# Varying a nanobody against a DUF3253 protein

The target is a DUF3253 domain-containing protein from a Rhodospirillaceae bacterium: MNDAVPKPPPPELDPIAQAILDFLCLQEPPADVKPIEVAKFVATKRARRAASPNLWRRYLPAVRQQGKFLARQGRILIIHRGQPADPNSVKGLVRYRLVETDAKVDA

The starting binder is a nanobody, numbered sequentially rather than by an antibody scheme: EVQLVESGGGLVQPGGSLTLSCAASGSINSDYVVAWYRQAPGKKRELVAGIIGGGSIFYMDSVKGRFTISRDNAKNSVYLQMNSLRAEDTAVYYCTARNSQFYYNERSYYWGQGTLVTVSS

Predicted structure:
């Protein structure tokens, strides 16, 4: 039975990990998002003035690191060539997908 | 369970303003990502604006500076203030709410019925 008793809030996530989850939650399912899209989202949040077009590059490594962290925890899937991939070994272009519960939990 | 009901749509002239409201029947707290989507006739539904955890706000490029999203958790309500309206803003606007917490491996993704905004001379 997946009806969990309410629990205390989990420990605070790294702000970049939280940004990945938040950005995925804004998207209409189904959605596979690129790490670059999250990095641009983070850059926009952090800009004091109009963000430079390249500010997202500073955040991309952290986004990739936190994406793997979240995937290891089972909170997102790392998608490679349209399929879930092992976060510990995947190389190349990836996307992030929010882990979905089964449909009866979402009803 | 959360039910969302939009209101405030209507007919308005270009350059005009409207405030859309979204009332939630259940408690929505800061763990919920709230957003407005819109769908113009014959087009795909698109994200207009959103409020994520911690209060950070997203706007699509074409509405930045004209639209303001806000939420009032005490009233279980989400708002979209739309200023300087243009014909291309004509669409059905949908309020959404989604629990962003992954702790329980649970998704609650709720949509309203929509409210029509028509911008026409």
């Amino acid at each position: 039975m997946n009806d969990a008793v309410p629990k205390p809030p989990p420990p605070e996530l790294d702000p970049i990990a939280q940004a990945i989850l938040d950005f995925l939650c804004l998207q209409e399912p189904p959605a596979d998002v690129k790490p670059i899209e999250v990095a641009k989202f983070v850059a926009t949040k952090r800009a004091r003035r109009a963000a430079s077009p390249n500010l997202w590059r500073r955040y991309l490594p952290a986004v990739r690191q936190q994406g793997k962290f979240l995937a290891r925890q089972g909170r997102i899937l790392i998608i490679h060539r349209g399929q879930p991939a092992d976060p510990n070994s995947v190389k190349g272009l990836v996307r992030y997908r929010l882990v979905e519960t089964d449909a009866k939990v979402d009803a | 369970e959360v039910q969302l009901v939009e209101s405030g749509g209507g007919l308005v002239q270009p350059g005009g303003s409207l405030t859309l409201s979204c009332a939630a029947s259940g408690s929505i707290n800061s763990d919920y990502v709230v957003a407005w989507y819109r769908q113009a006739p014959g087009k795909k539904r698109e994200l207009v604006a959103g409020i994520i955890g911690g209060g950070s706000i997203f706007y699509m490029d074409s509405v930045k500076g004209r639209f303001t999203i806000s939420r009032d958790n005490a009233k279980n309500s989400v708002y979209l203030q739309m200023n300087s309206l243009r014909a291309e803003d004509t669409a059905v606007y949908y309020c959404t709410a989604r629990n962003s917490q992954f702790y329980y491996n649970e998704r609650s993704y709720y949509w309203g019925q929509g409210t029509l905004v028509t911008v026409s001379s």

Every structure here is computer-generated, and every effect on binding is predicted from those structures rather than measured.

## The edge of CDR1

Does changing the binder's Ala35 to Asp impair binding? Yes, predicted binding is impaired. Ala35 just reaches the target's Leu26, and with Asp the complex cannot be modelled reliably. A charge is probably costly so near that hydrophobic side chain. The starting sequence remains the working design.

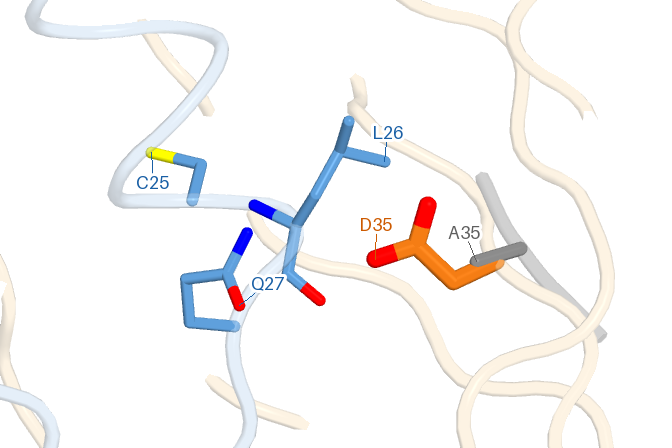
Ala35 to Asp, overlaid on the earlier pose, with the old side chain gray, the new one orange and target Cys25, Leu26 and Gln27 blue. Dashes in these pictures mark polar contacts in a single prediction; the text counts only contacts that most of the models share.

## Across CDR3 and CDR2

Would you expect Tyr103 to Glu, in CDR3, to destabilise the complex? No, predicted stability stays about the same. The ring rests against the target's Pro10, whereas Glu only grazes its Lys7, so the ring contact seems dispensable. The working design keeps Tyr.

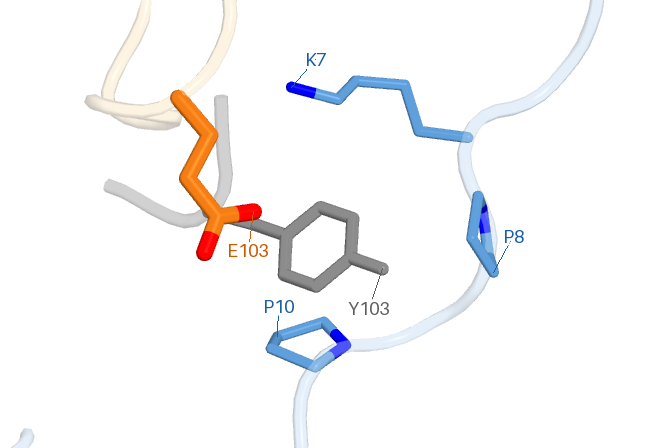
Tyr103 to Glu, with target Lys7, Pro8 and Pro10.

Does Ile52 to Val, in CDR2, help or harm binding? It helps, according to the prediction. Ile contacts the target's Asp22, Leu26 and Phe41; Val keeps the first two as the binder shifts. A side chain one carbon smaller, still hydrophobic, may fit these helices more easily. Val52 enters the working design.

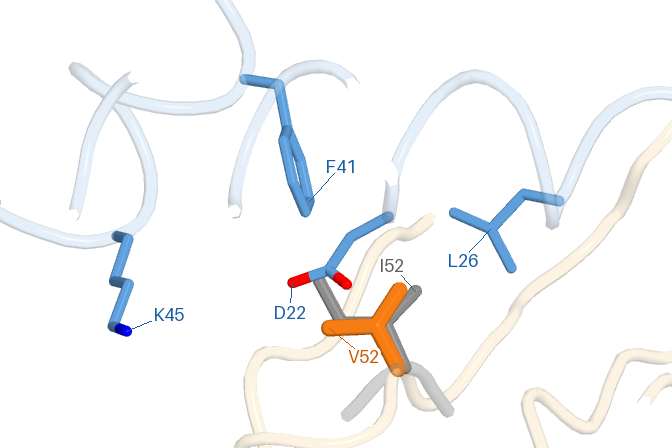
Ile52 to Val, with target Asp22, Leu26, Phe41 and Lys45.

Is Gln101 to Tyr, in CDR3, tolerated without loss of affinity? Yes, predicted affinity is essentially unchanged. Gln brushes the target's Lys7, and Tyr finds no lasting partner. The binder moves and its Tyr109 leaves the target's Glu28, at no evident net cost. Gln101 stays.

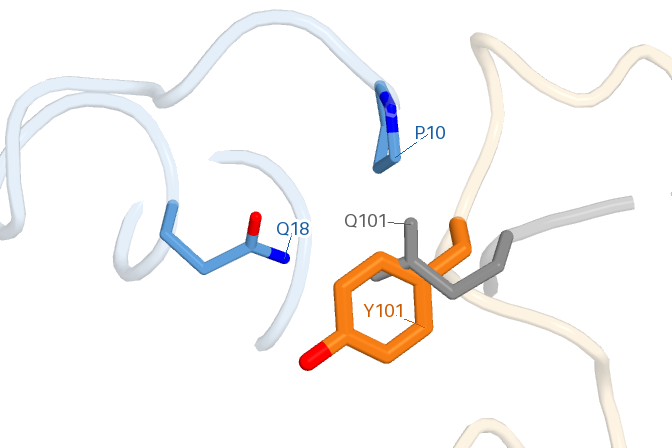
Gln101 to Tyr, with target Pro10 and Gln18.

Does Tyr103 to Arg impair binding? No, modelled binding is left intact. In the working design, Tyr103 now lies against the target's Lys7 and its loop from Val99 to Asp102. Arg, in a shifted pose, only skims Thr101 of that loop, so even this broad contact appears to count for little. The change is not kept.

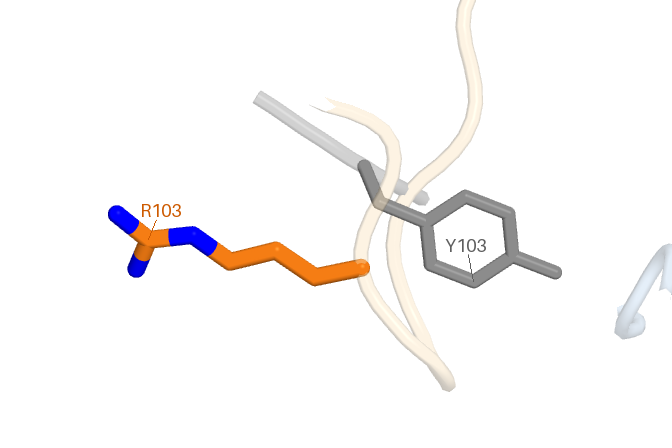
Tyr103 to Arg, with the old binder overlaid on the new pose.

Would you expect Arg98 to Tyr, also in CDR3, to destabilise the complex? Yes, the predicted complex is far less stable. Arg98 sits against the target's Cys25 and forms a salt bridge with its Glu100, while the mutant has no dependable pose. Losing the charge pair is a plausible cause, as is forcing a rigid ring into the place of a flexible chain. Arg98 stays.

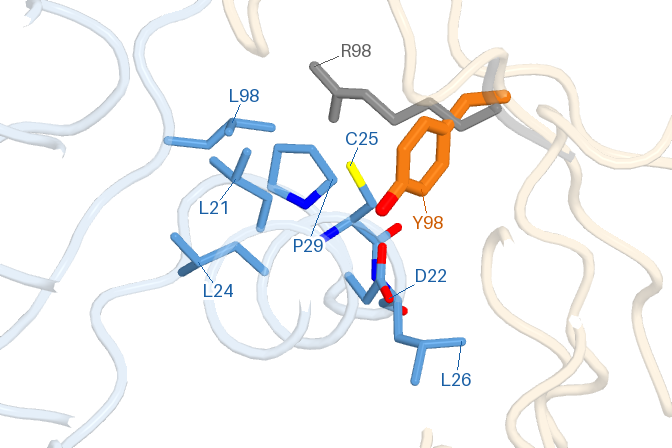
Arg98 to Tyr, overlaid on the earlier pose, with target residues including Leu24, Cys25 and Leu26.

Do Val52 to Tyr and Tyr103 to Asn together help or harm? They harm predicted binding severely and are dropped. Val52 meets the target's Asp22 and Leu26, and Tyr103 meets its Lys7 and the loop around Glu100, but the mutant cannot be placed convincingly. Since position 103 has accepted other residues, crowding at 52 is the likelier cause, though the pair cannot prove it.

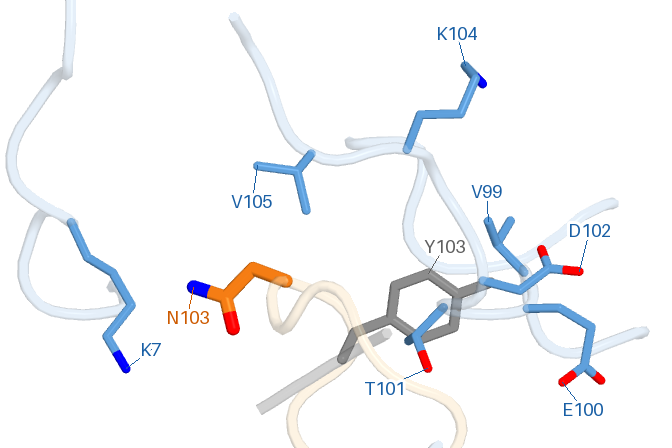
Tyr103 to Asn, with target residues including Lys7 and Val99 through Asp102.

Is Tyr104 to Pro, in CDR3, tolerated without loss of affinity? Yes, computed affinity holds about level. Faint contacts with the target's Val5 and Glu100 give way to a backbone hydrogen bond with its Thr101. The binder also shifts, parting its Tyr109 from the target's Glu28, so gains and losses may cancel. Tyr104 stays.

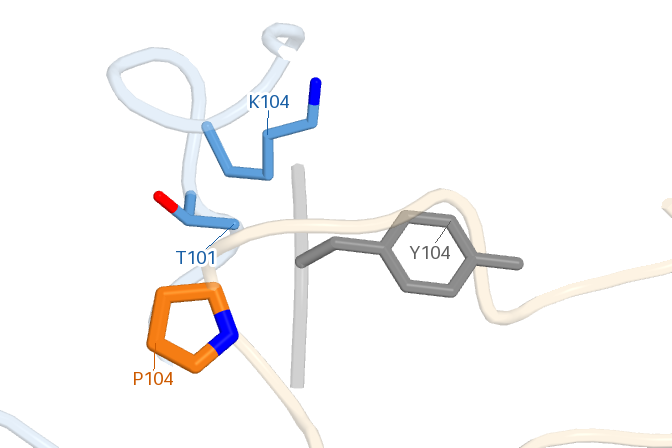
Tyr104 to Pro, with the old binder overlaid on the new pose beside target Thr101 and Lys104.

## Around the target's Cys25 and Leu26

Does Val33 to Ala, in CDR1, impair binding? No, it improves predicted binding. Val presses against the target's Cys25 and Leu26, while Ala hardly reaches Leu26. Reduced contact does not explain a gain, although the pose shifts and a smaller side chain may let the binder settle better. Ala33 joins the working design.

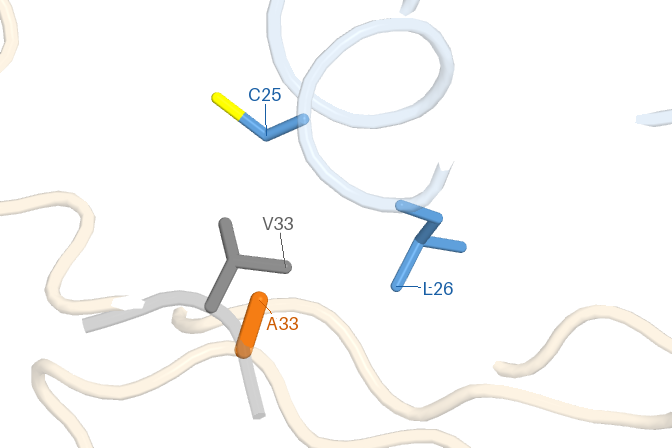
Val33 to Ala, with target Cys25 and Leu26.

Would you expect Arg98 to Phe with Glu106 to Asn, both in CDR3, to destabilise the complex? Yes, it is predicted to be less stable. Phe lies against the target's Cys25 and Leu26 but cannot replace the salt bridge to its Glu100. As the binder moves, its Tyr37 loses hold of the target's Glu28, and its Ser56 loses a hydrogen bond to the target's Lys45. Position 106 has no steady contact either way, which points to Phe98 without isolating it. Neither change is kept.

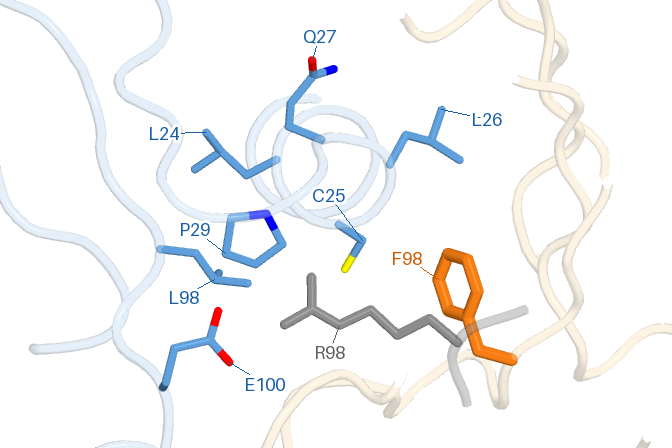
Arg98 to Phe, with target residues including Cys25, Leu26 and Glu100.

## CDR3 and the target's C-terminal loop

Does Glu106 to Tyr help or harm? Neither, really, in the prediction. Glu has no regular partner here, and the ring merely grazes the target's Thr101, probably burying too little surface to matter. Glu106 stays.

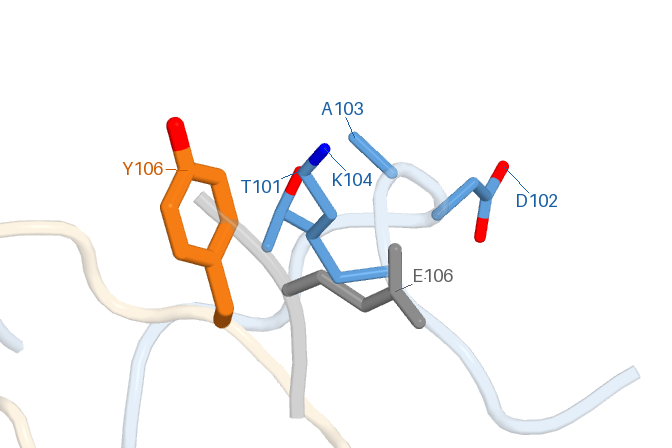
Glu106 to Tyr, with target Thr101 through Lys104.

Are Tyr103 to His and Tyr104 to Arg tolerated together? Yes, with predicted affinity about the same. The tyrosines now lean on the target's Cys25 and Val105, respectively. His103 lightly touches the target's Cys25, Leu98 and Glu100, and Arg104 its Glu100 and Thr101. The hydrogen bond from binder Ser56 to target Lys45 also goes, suggesting that it is not essential. Both tyrosines stay.

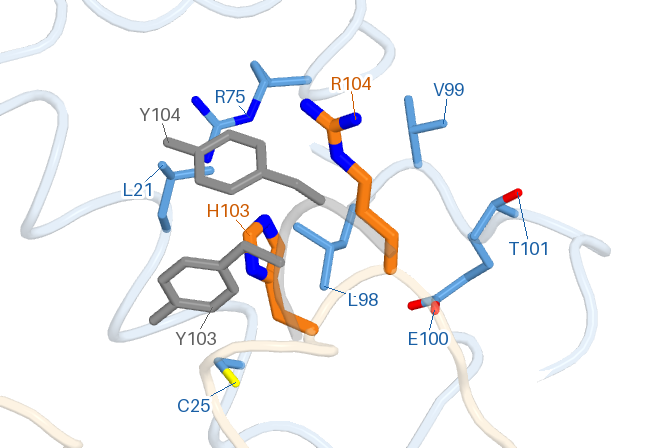
Tyr103 to His and Tyr104 to Arg, with target residues including Cys25, Leu98, Glu100 and Thr101.

Does Tyr104 to Arg with Asn105 to Thr impair binding? No, predicted binding is left intact. Arg104 trades contact with the target's Val105 for a hydrogen bond between its own backbone and that of target Thr101, perhaps offset by repulsion from the target's nearby Arg75. Thr105 gives up Asn's slight contacts with the target's Asp102 and Lys104. The working design is unchanged.

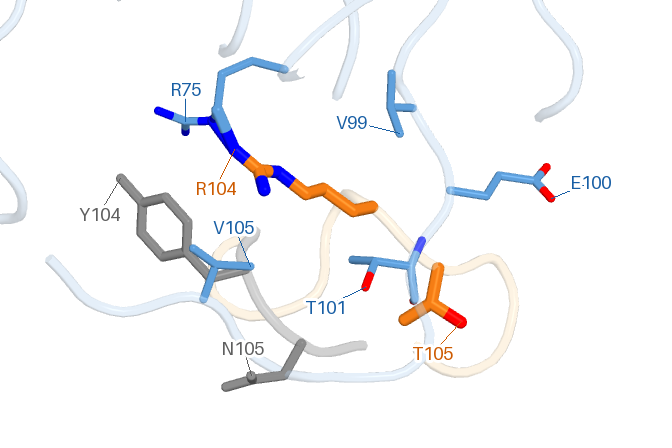
Tyr104 to Arg and Asn105 to Thr, with the old binder overlaid on the new pose near target Arg75, Thr101 and Val105.

## The end of CDR2 and the far side of CDR3

Would you expect Phe58 to Leu in CDR2, with Arg107 to His in CDR3, to destabilise the complex? Yes, modelled stability falls. Leu keeps Phe's contacts with the target's Phe23 and Phe41 and adds its Leu26. Arg107 lies along the target's Leu98 and hydrogen-bonds to its Val99 backbone, whereas His only brushes its Thr101. Lost aromatic packing, lost reach or both could be responsible, and the pair is dropped.

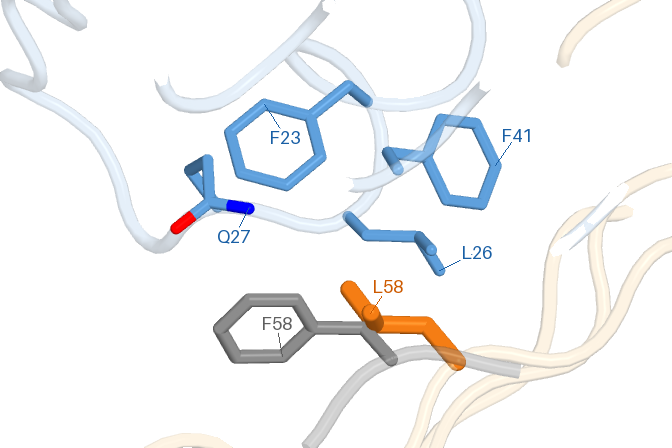
Phe58 to Leu, with target Phe23, Leu26, Gln27 and Phe41.

Does Glu106 to Asp help or harm? Neither is predicted. Both acids lack a steady target contact, so shortening the side chain seems to disturb little. Glu106 stays again.

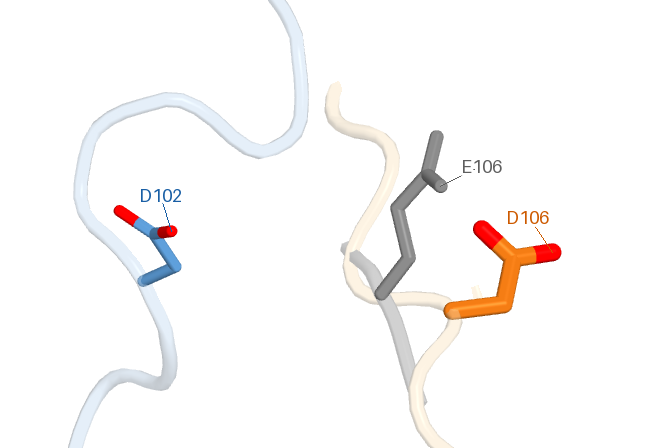
Glu106 to Asp, with target Asp102.

Is Val52 to Asn with Arg107 to Val tolerated without loss of affinity? No, predicted affinity drops sharply, and no trustworthy pose emerges. Asn puts a polar amide where Val meets the target's Asp22 and Leu26. Val107 lacks Arg's reach toward the target's Leu98 and Val99 backbone. Either could be damaging, and neither is carried forward.

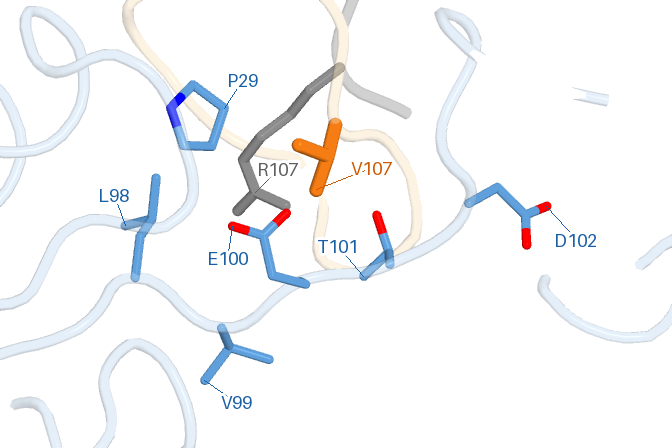
Arg107 to Val, with target Pro29 and Leu98 through Asp102.

Does Ile57 to Thr in CDR2, with Tyr109 to Ile in CDR3, impair binding? No, it greatly improves predicted binding. Thr57, like Ile, only skims the target's Phe41 and Thr44. Tyr109 rests on the target's Glu28 and Pro29, while Ile109 makes no lasting contact.

The new contacts appear elsewhere as the binder shifts. Its Ala33 closes onto the target's Cys25 and Leu26, and its Val52 reaches the target's Phe41, although its Ser56 loses the hydrogen bond to target Lys45. Removing the ring may permit this closer fit, but neither change is tested alone. Both enter the working design.

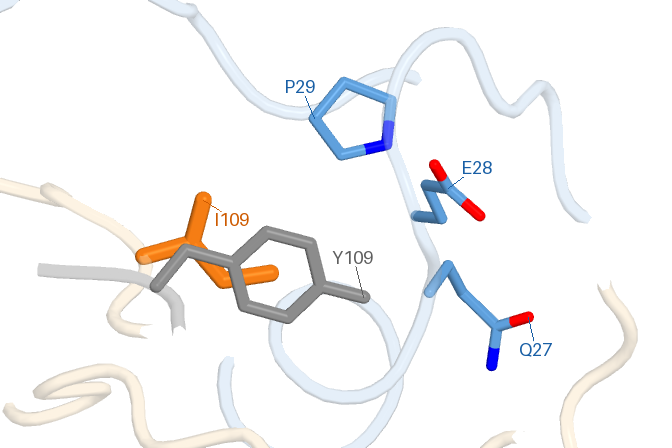
Tyr109 to Ile, with target Gln27, Glu28 and Pro29.

Would you expect Asn105 to Trp to destabilise the complex? No, computed stability is much the same. Asn grazes the target's Thr101, Ala103, Lys104 and Asp106, and Trp is just as loosely placed by its Arg75 and Thr101. The large ring apparently finds no pocket, and Asn105 stays.

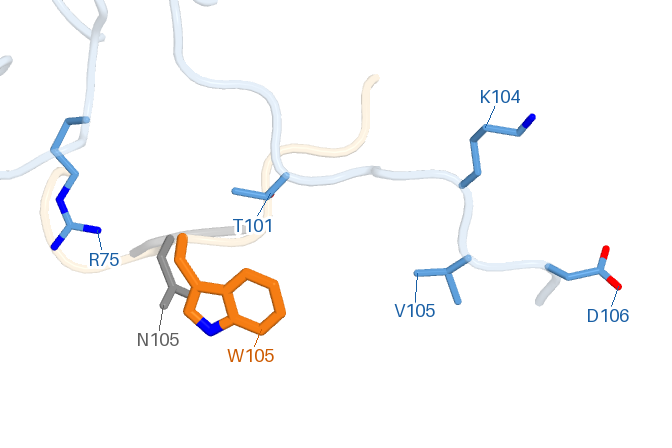
Asn105 to Trp, with target Arg75, Thr101 and Lys104 through Asp106.

## The whole interface

The best design of the series combines Val33 to Ala, Ile52 to Val, Ile57 to Thr and Tyr109 to Ile, and is predicted to bind far better than the start, with a confidently modelled interface: EVQLVESGGGLVQPGGSLTLSCAASGSINSDYAVAWYRQAPGKKRELVAGIVGGGSTFYMDSVKGRFTISRDNAKNSVYLQMNSLRAEDTAVYYCTARNSQFYYNERSIYWGQGTLVTVSS

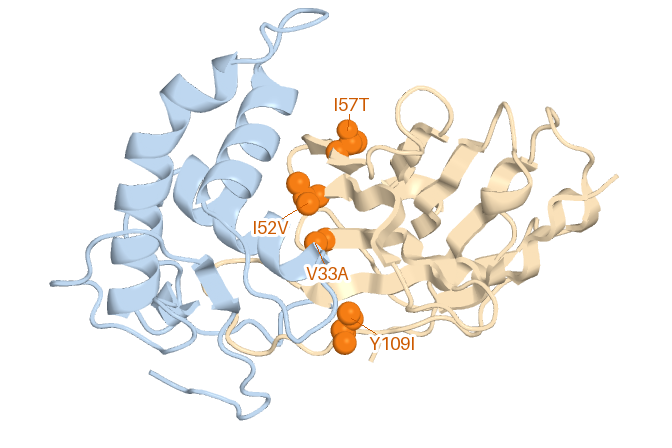
The final complex, with the target pale blue, the binder pale orange and side chains that differ from the start as orange spheres.

The predictions favor compact, nonpolar side chains against the target's Cys25, Leu26 and Phe41: Ala at binder position 33 and Val at 52. They also favor Arg98, bridging to the target's Glu100, and Thr57 with Ile109 as a pair. Keeping aromatic Phe58 and long Arg107 is supported only by double mutants.

Other contacts are modelled but untested. The binder's Tyr37, Arg45 and Trp111 gather around the target's Glu28, its Ser100 hydrogen-bonds to target Gln18 and Asp22, and its Phe102 nestles among target residues including Leu13, Leu21, Phe69 and Leu70.

Binder positions 101 and 103 through 106 accept varied side chains with little predicted effect. The predictions argue against an acid at 35, an aromatic ring in place of Arg98 and, on the evidence of paired changes, a bulky or polar residue at 52.